# Nanobody substitutions against a molybdopterin synthase sulfur carrier subunit

How does a binder grip a surface where charged side chains, nonpolar side chains and exposed backbone lie side by side? That is the problem at this site on a bacterial molybdopterin synthase sulfur carrier subunit, which spans a strand, part of a helix and nearby loops. All structures and outcomes here are computed predictions, untested by experiment.

Target sequence: MKITVKLFATLREGRGKIIEMECKEGKKIREILHDLKIEEKEVAILLKNGISSKMDVVPSCGDYLSIFPPVGGG

Starting nanobody (VHH) sequence: DVQLVESGGGLVQPGGSLRLSCAASGFTFSSYAMGWFRQAPGKEREFIGSISSDGITKFYAVSEKGRFTISRDNSKNTLYLQMNSLRPEDTAVYYCAANRHLAMLNADYWGQGTLVTVSS

Backbone model:
């Protein structure tokens, strides 16, 4: 399974702006966040192909995830 | 006495290919995620990609866009980077790194690097 992950703001530090991921079929977004070492509390908005998504969703090959951290929440 | 030793660098023409190796010793290789980074003259070190300890999950920086492939052989304690369609912009010192995390943030161990030069 190949997906694209776009990271915003502080999530880019050490990780890059856009990452292409190859992984096993059936991997949940929560598990992808774990592999990126992004805690669930660091995610304010999660989009899959431009549409709000939940962390227990399994993305499909070719999906594009956008991950935004909380604004100003230090 | 952890060592990561990169090899396979050299001079290559644009459009060419190289395979880099990283020989690991002094730690349990199969328990670590591994990554490749590069640093061009005058630039900050840049993440290229990483591979999970079991080799199943791989991350790539999009700037490489399918030209580079990371693999590992845990029986040989060796990490590989296959680089295809090389461009002058790929000229850099290439480093391997080992970390407990696939994200490669603050990696535990680093190699000394191997130089790749892409030039006509």
């Amino acid at each position: 399974m190949k997906i694209t992950v776009k990271l915003f703001a502080t999530l880019r530090e050490g990780r890059g702006k856009i990452i292409e991921m190859e992984c096993k079929e059936g991997k949940k977004i929560r598990e992808i966040l774990h592999d990126l070492k992004i805690e669930e509390k660091e995610v304010a908005i999660l989009l899959k192909n431009g549409i709000s998504s939940k962390m227990d969703v399994v993305p499909s090959c070719g999906d594009y995830l956008s991950i935004f951290p909380p604004v100003g929440g230090g | 006495d952890v060592q990561l030793v990169e090899s396979g660098g050299g001079l290559v023409q644009p459009g060419g290919s190289l395979r880099l190796s990283c020989a690991a010793s002094g730690f349990t290789f199969s328990s670590y995620a591994m990554g490749w980074f590069r640093q061009a003259p005058g630039k900050e070190r840049e993440f290229i990609g990483s591979i999970s300890s079991d080799g199943i999950t791989k991350f790539y920086a999009v700037s490489e866009k399918g030209r580079f492939t990371i693999s590992r052989d845990n029986s040989k304690n060796t990490l590989y980077l296959q680089m295809n369609s090389l461009r002058p912009e790929d000229t850099a010192v290439y480093y391997c790194a080992a970390n407990r995390h696939l994200a490669m943030l603050n990696a535990d161990y680093w190699g000394q690097g191997t130089l790749v030069t892409v030039s006509s």

Numbering runs sequentially along each chain, without an antibody scheme. Every substitution is in the binder, and each candidate is built from and compared with the incumbent, the best design so far.

1. Q: Is Phe59Lys an upgrade? A: No, it is predicted to be a large downgrade. Phe59, in CDR2, rests against target Ile19, Met21, Asp35 and Leu36, whereas the lysine candidate cannot be placed reliably on the target. Burying a charge in this mostly nonpolar patch is probably costly.

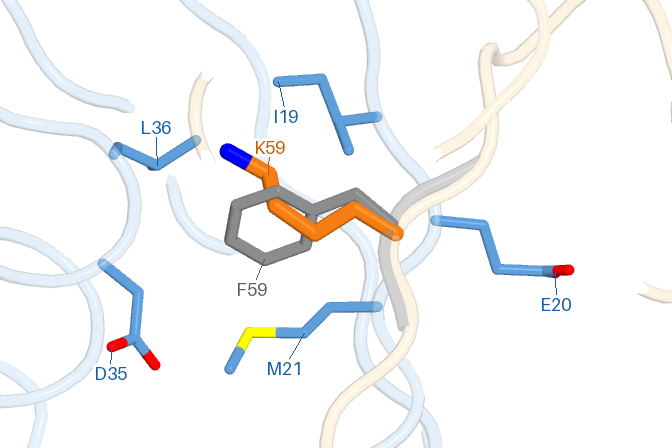
Phe59Lys overlaid on the earlier design's pose, with the old side chain gray, the new one orange, and target Ile19, Met21, Asp35 and Leu36 blue. The close-ups each come from a single predicted structure, whose polar contacts are dashed; the discussion ignores those that don't recur across predictions.

2. Q: Is Ile56Val a better binder, a worse binder, or equivalent? A: Equivalent, as modelled. Both side chains at this CDR2 position lie against target Lys24, so isoleucine's extra carbon appears to add little. The starting design remains the incumbent.

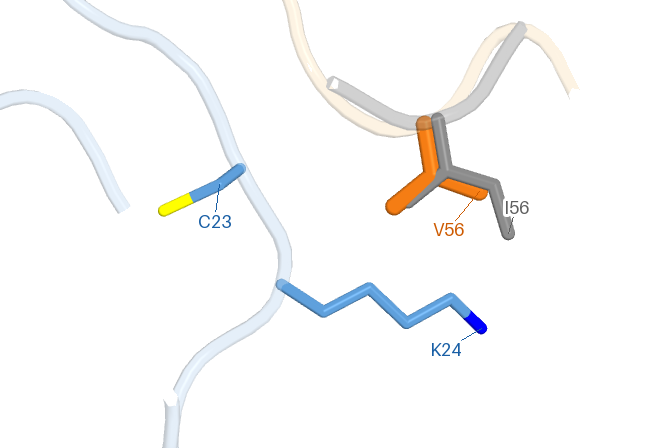
Ile56Val beside target Cys23 and Lys24.

3. Q: Is His101Phe likely to make the binder stickier toward the target? A: No, predicted binding is about unchanged. Either ring at this CDR3 position leans on target Lys37, which suggests that both supply a similar flat surface here. His101 stays.

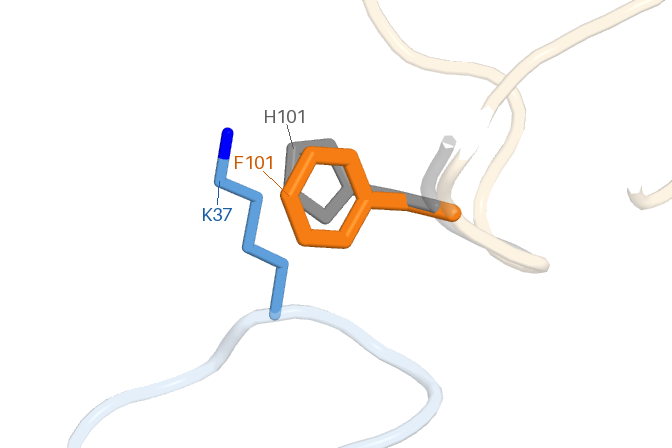
His101Phe beside target Lys37.

4. Q: Does Phe59Leu + His101Trp gain or lose affinity compared with the incumbent? A: It gains predicted affinity and becomes the incumbent. Leu59 keeps the contacts with target Ile19, Met21 and Leu36 but drops the one with Asp35. Trp101 reaches target His34 as well as Lys37. A neater nonpolar fit or the broader ring could be responsible, and this candidate alone cannot separate them.

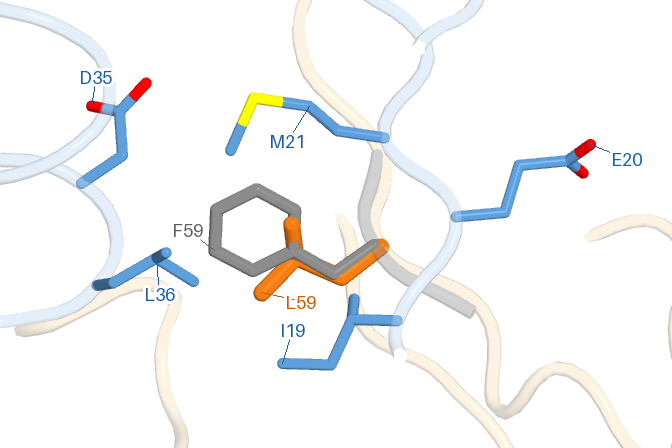
Phe59Leu among target Ile19, Met21, Asp35 and Leu36.

5. Q: Is Asn99Asp + Trp101Tyr an upgrade? A: Yes, a predicted upgrade, and both substitutions carry forward. Position 99, in CDR3, has no steady contact with the target before or after. Tyr101 stays against target Lys37 but gives up His34. These contacts do not explain the gain, and neither substitution can take sole credit.

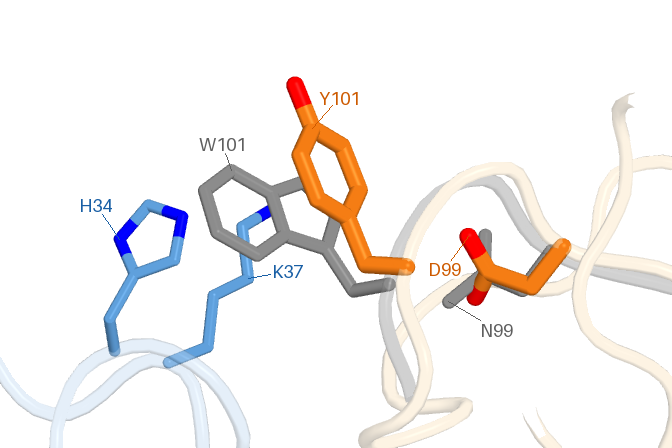
Asn99Asp + Trp101Tyr with target His34 and Lys37.

6. Q: Is Thr57Tyr + Leu105Tyr a better binder, a worse binder, or equivalent? A: A far worse binder, by prediction. In the incumbent, CDR2's Thr57 only grazes target Met21, Glu22, Cys23, Lys27 and Asp35, while CDR3's Leu105 sits against target Gly14, Arg15 and Lys37. With the two tyrosines, no dependable binding arrangement emerges. Either ring may be too bulky for its place.

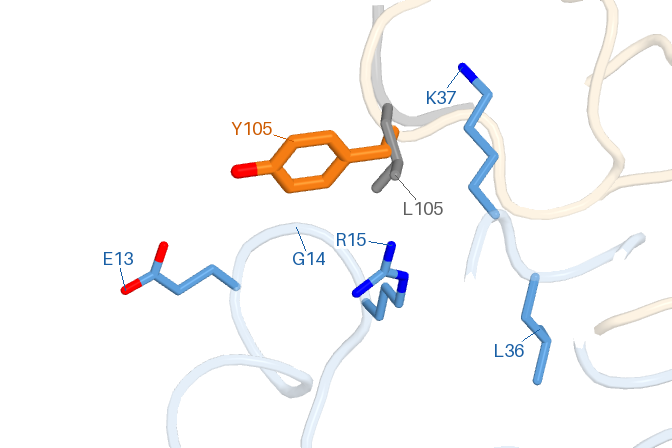
Leu105Tyr near target Gly14, Arg15 and Lys37.

7. Q: Is Thr57Ile + Leu105Arg likely to make the binder stickier? A: No, it is expected to be far less sticky. Its position on the target becomes uncertain, so new contacts cannot be read. Ile57 removes a hydroxyl near polar target residues, and Arg105 brings positive charge to where leucine meets target Arg15 and Lys37. Either could contribute.

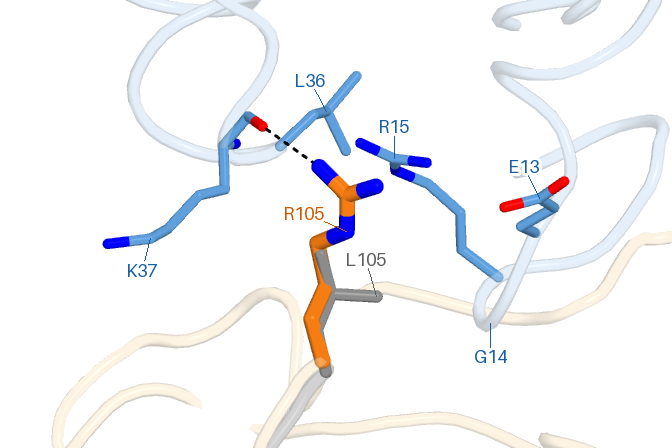
Leu105Arg near target Glu13, Gly14, Arg15 and Lys37.

8. Q: Does Ile56Tyr + Leu59Lys gain or lose affinity? A: It loses a great deal of predicted affinity. Tyr56 firms up a faint contact with target Lys24, while Lys59 keeps target Ile19 and Leu36 but loses Met21. Elsewhere, binder Thr57 gains a hydrogen bond to target Lys27, and binder Tyr60 no longer rests on target Glu22. Charge in the nonpolar patch is the likeliest cause, since lysine alone at 59 also fares badly in candidate 1.

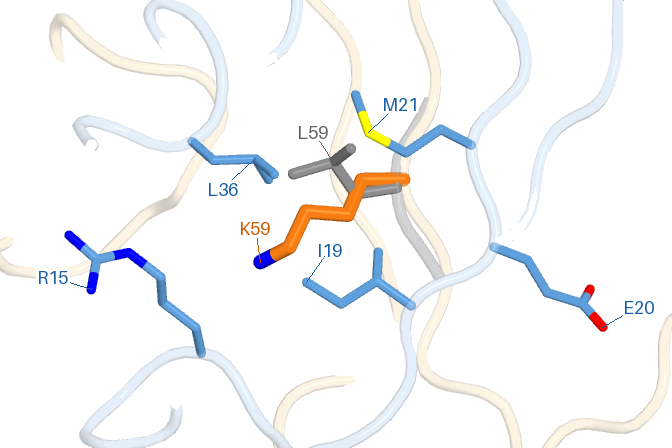
Leu59Lys among target Ile19, Met21 and Leu36.

9. Q: Is Thr57Ile + Lys58Tyr an upgrade? A: No, a large computed downgrade. Lys58, in CDR2, lies against target Glu22 and shares a backbone hydrogen bond with it, but the candidate has no trustworthy placement. Tyrosine can make the same backbone bond in principle, so the trouble may be its bulk, the loss of positive charge near the glutamate, or the change at 57.

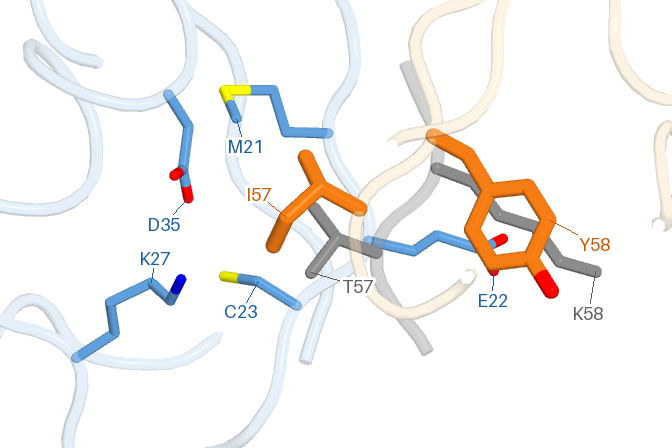
Thr57Ile + Lys58Tyr alongside target Met21, Glu22, Cys23 and Lys27.

10. Q: Is Leu59Phe a better binder, a worse binder, or equivalent? A: A far worse binder, as modelled. Phenylalanine meets target Ile19, Met21 and Leu36, as leucine does, and adds Asp35. The larger, rigid ring may crowd that helix residue, so an extra contact need not help. This single substitution isolates the preference for leucine and suggests that it contributes to the gain in candidate 4.

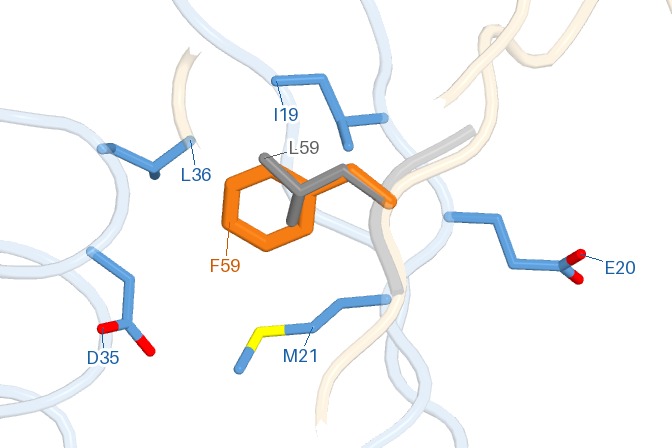
Leu59Phe among target Ile19, Met21, Asp35 and Leu36.

11. Q: Is Thr57Asn + Lys58Val likely to make the binder stickier? A: No, it is predicted to be much less sticky. Thr57's light contacts and Lys58's hold on target Glu22 give way to an ill-defined complex. Keeping 57 polar and putting a strand-favoring residue at 58 is evidently insufficient. The original pair may help align the binder with the target's strand, though their separate roles remain unresolved.

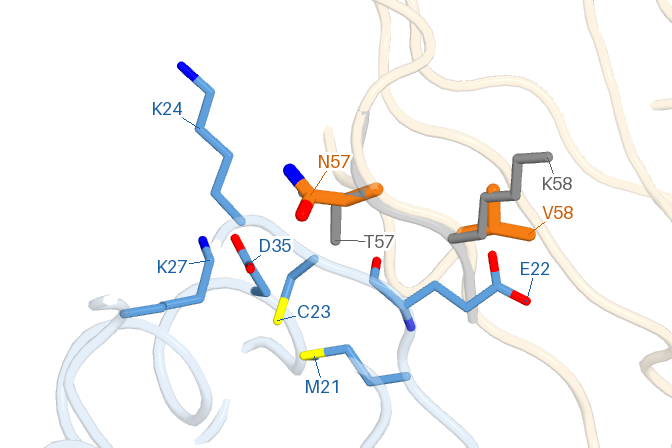
Thr57Asn + Lys58Val overlaid on the earlier design's pose, with target Met21, Glu22, Cys23 and Lys27.

12. Q: Does Leu102Tyr + Leu105Tyr gain or lose affinity? A: Its computed affinity falls sharply. In the incumbent's CDR3, Leu102 touches target Asp35 and Leu105 touches target Gly14, Arg15 and Lys37. The candidate finds no convincing seat, perhaps because one or both rings keep the loop from settling against the target.

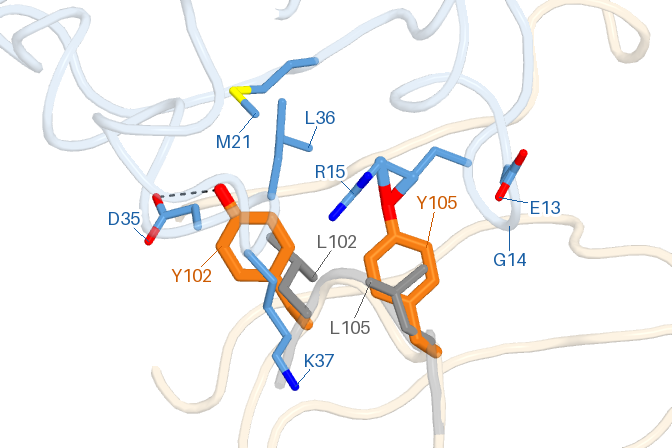
Leu102Tyr + Leu105Tyr with target Gly14, Arg15, Asp35 and Lys37.

13. Q: Is Tyr101His an upgrade? A: Yes, a predicted upgrade, and the new incumbent. Histidine keeps tyrosine's contact with target Lys37, adds Asp35, and hydrogen-bonds to the backbone of target His34. That bond plausibly explains the gain. It is absent in the starting design, where histidine and phenylalanine perform alike, so histidine's advantage may depend on the surrounding binder residues.

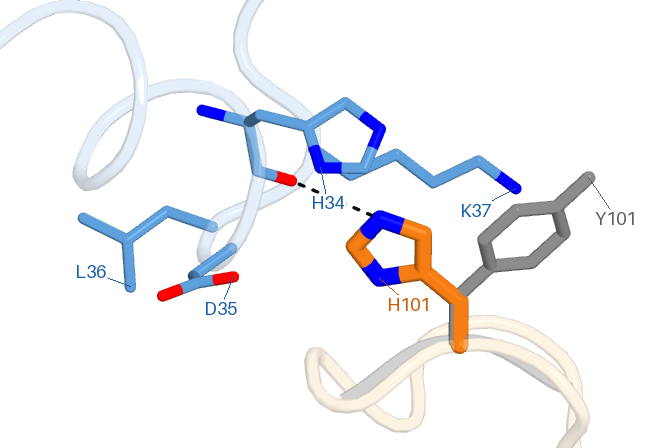
Tyr101His beside target His34, Asp35, Leu36 and Lys37.

14. Q: Is Ile56Gly + Leu59Phe a better binder, a worse binder, or equivalent? A: A far worse binder, by prediction. Gly56, like isoleucine, only skims target Glu22, Cys23 and Lys24, while Phe59 again extends to target Asp35. Binder Thr57 now presses on target Cys23, and binder Lys58 loses its packing against target Glu22. Candidate 10 makes phenylalanine the main suspect, although glycine's flexibility could also matter.

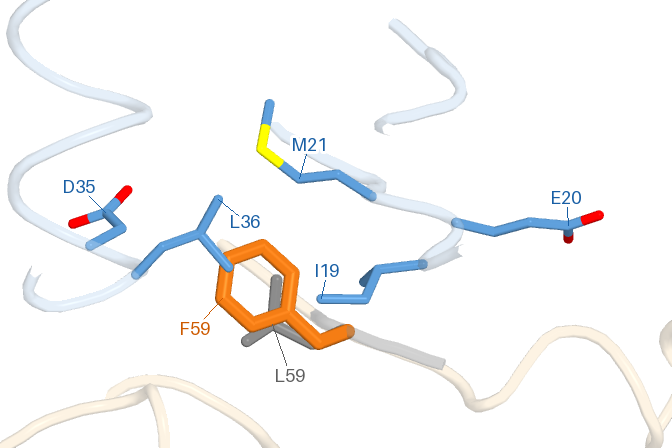
Leu59Phe with target Ile19, Met21, Asp35 and Leu36.

15. Q: Is Leu59His + His101Tyr likely to make the binder stickier? A: No, it is expected to be far less sticky. No reliable complex is obtained. His59 offers a polar ring to the target's nonpolar Ile19, Met21 and Leu36, and Tyr101 removes the histidine that bonds to target His34, undoing candidate 13. Both changes plausibly hurt.

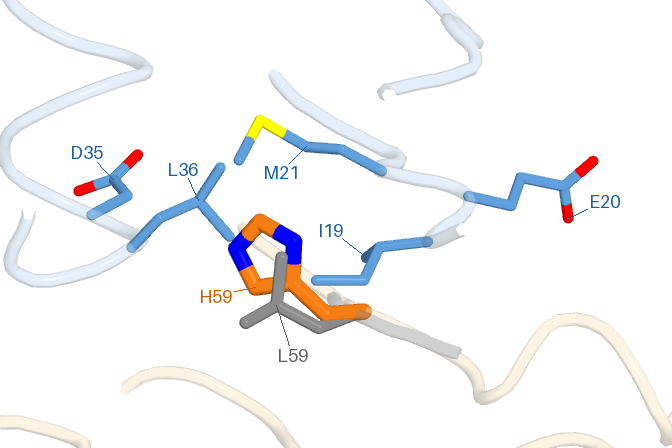
Leu59His overlaid on the earlier design's pose, with target Ile19, Met21 and Leu36.

16. Q: Does Leu59Ile + Leu105Thr gain or lose affinity? A: It loses predicted affinity. Ile59 keeps leucine's nonpolar partners, but the shorter Thr105 loses target Gly14 and Arg15 and only brushes Lys37. Binder Thr57 gains a hydrogen bond to target Lys27. Lost packing at 105 is the more visible explanation, though isoleucine's different branching may also cost something.

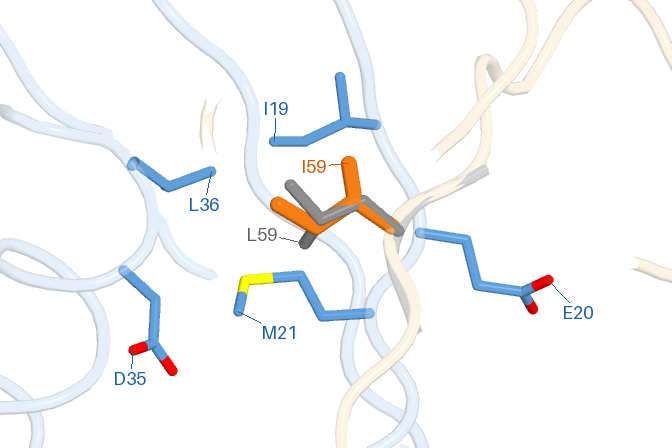
Leu59Ile among target Ile19, Met21 and Leu36.

17. Q: Is Leu105Asn an upgrade? A: No, a modelled downgrade. Leucine sits firmly against target Gly14, Arg15 and Lys37, whereas asparagine makes only glancing contact with these and Leu36. Arginine and lysine carry their charges on hydrocarbon stems, which probably suit a nonpolar neighbor better than an amide.

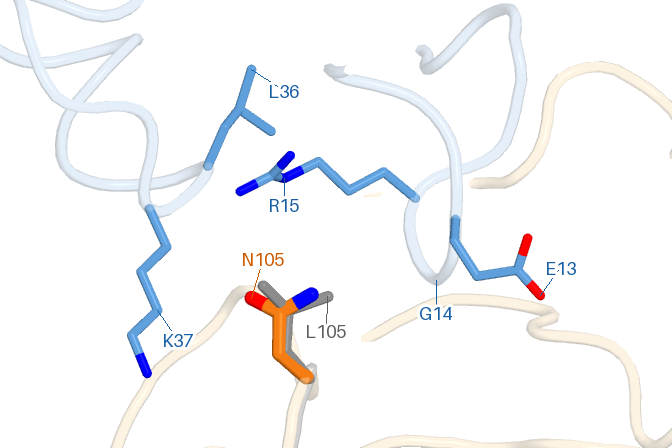
Leu105Asn near target Gly14, Arg15, Leu36 and Lys37.

18. Q: Is Leu59Phe + Leu105Arg a better binder, a worse binder, or equivalent? A: A worse binder, as computed. Phe59 again adds contact with target Asp35. Arg105 keeps target Arg15 and Lys37, loses Gly14, and hydrogen-bonds to the backbone of target Glu13, but its positive charge lies close to that of Arg15. The drop is smaller than in candidates 10 and 14, so arginine may partly offset phenylalanine, though its own effect is not isolated.

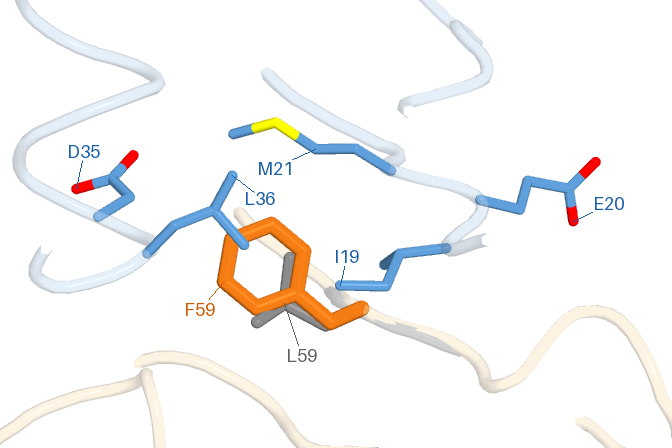
Leu59Phe beside target Ile19, Met21, Asp35 and Leu36.

19. Q: Is His101Asp + Leu105Thr likely to make the binder stickier? A: No, it is predicted to be far less sticky. Asp101 forms a salt bridge with target Lys37 but forfeits the bond to target His34 and the contact with Asp35. Thr105 loses target Arg15 and scarcely reaches Gly14 and Lys37. Binder Val62 and Ala103 pick up contacts with target Glu20 and Lys37, respectively. The salt bridge and these additions apparently cannot repay the combined losses.

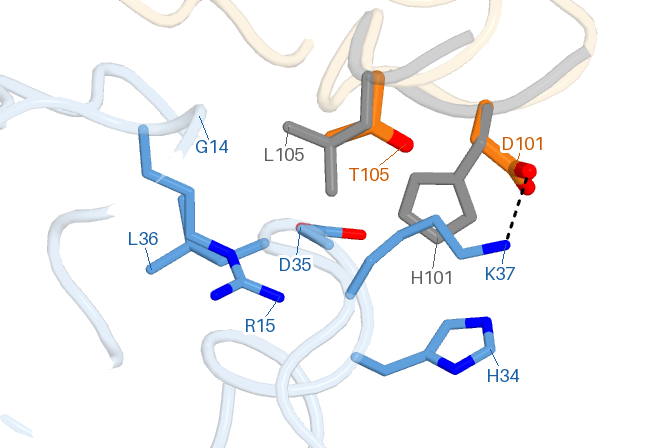
His101Asp + Leu105Thr with target Gly14, Arg15, His34, Asp35 and Lys37.

The best design overall is candidate 13. It differs from the start by Phe59Leu + Asn99Asp, with position 101 back at histidine. It ranks far above the start in the predictions, and its interface is modelled with confidence.

Final sequence: DVQLVESGGGLVQPGGSLRLSCAASGFTFSSYAMGWFRQAPGKEREFIGSISSDGITKLYAVSEKGRFTISRDNSKNTLYLQMNSLRPEDTAVYYCAADRHLAMLNADYWGQGTLVTVSS

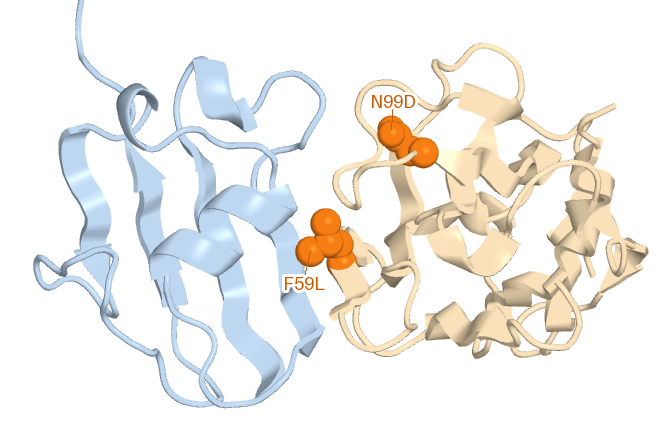
The whole final complex, with the target pale blue, the binder pale orange, and the side chains changed by Phe59Leu + Asn99Asp as orange spheres.

For this target, the predictions favor a binder that pairs with the exposed strand. Binder Lys58 and the framework residues Tyr60 and Val62 make backbone hydrogen bonds to target Glu22, Glu20 and Ile18, respectively, while binder Lys65 rests against target Glu20. Within that stretch, position 59 does best with leucine, which fits against target Ile19, Met21 and Leu36.

In CDR3, the predictions favor histidine at 101 where it can bond to the backbone of target His34, and a nonpolar leucine at 105 against target Gly14, Arg15 and Lys37. Between them, binder Leu102 and Ala103 cover target Asp35 and Leu36. Binder Asp99 belongs to the best design, but its separate value is unknown, and position 56 tolerates valine in the starting design.

The predictions argue against lysine or an aromatic ring at 59, and against short polar side chains at 105. They also advise caution about replacing Thr57 or Lys58, putting aspartate at 101, or putting tyrosine at 102 or 105, although that evidence comes only from paired substitutions.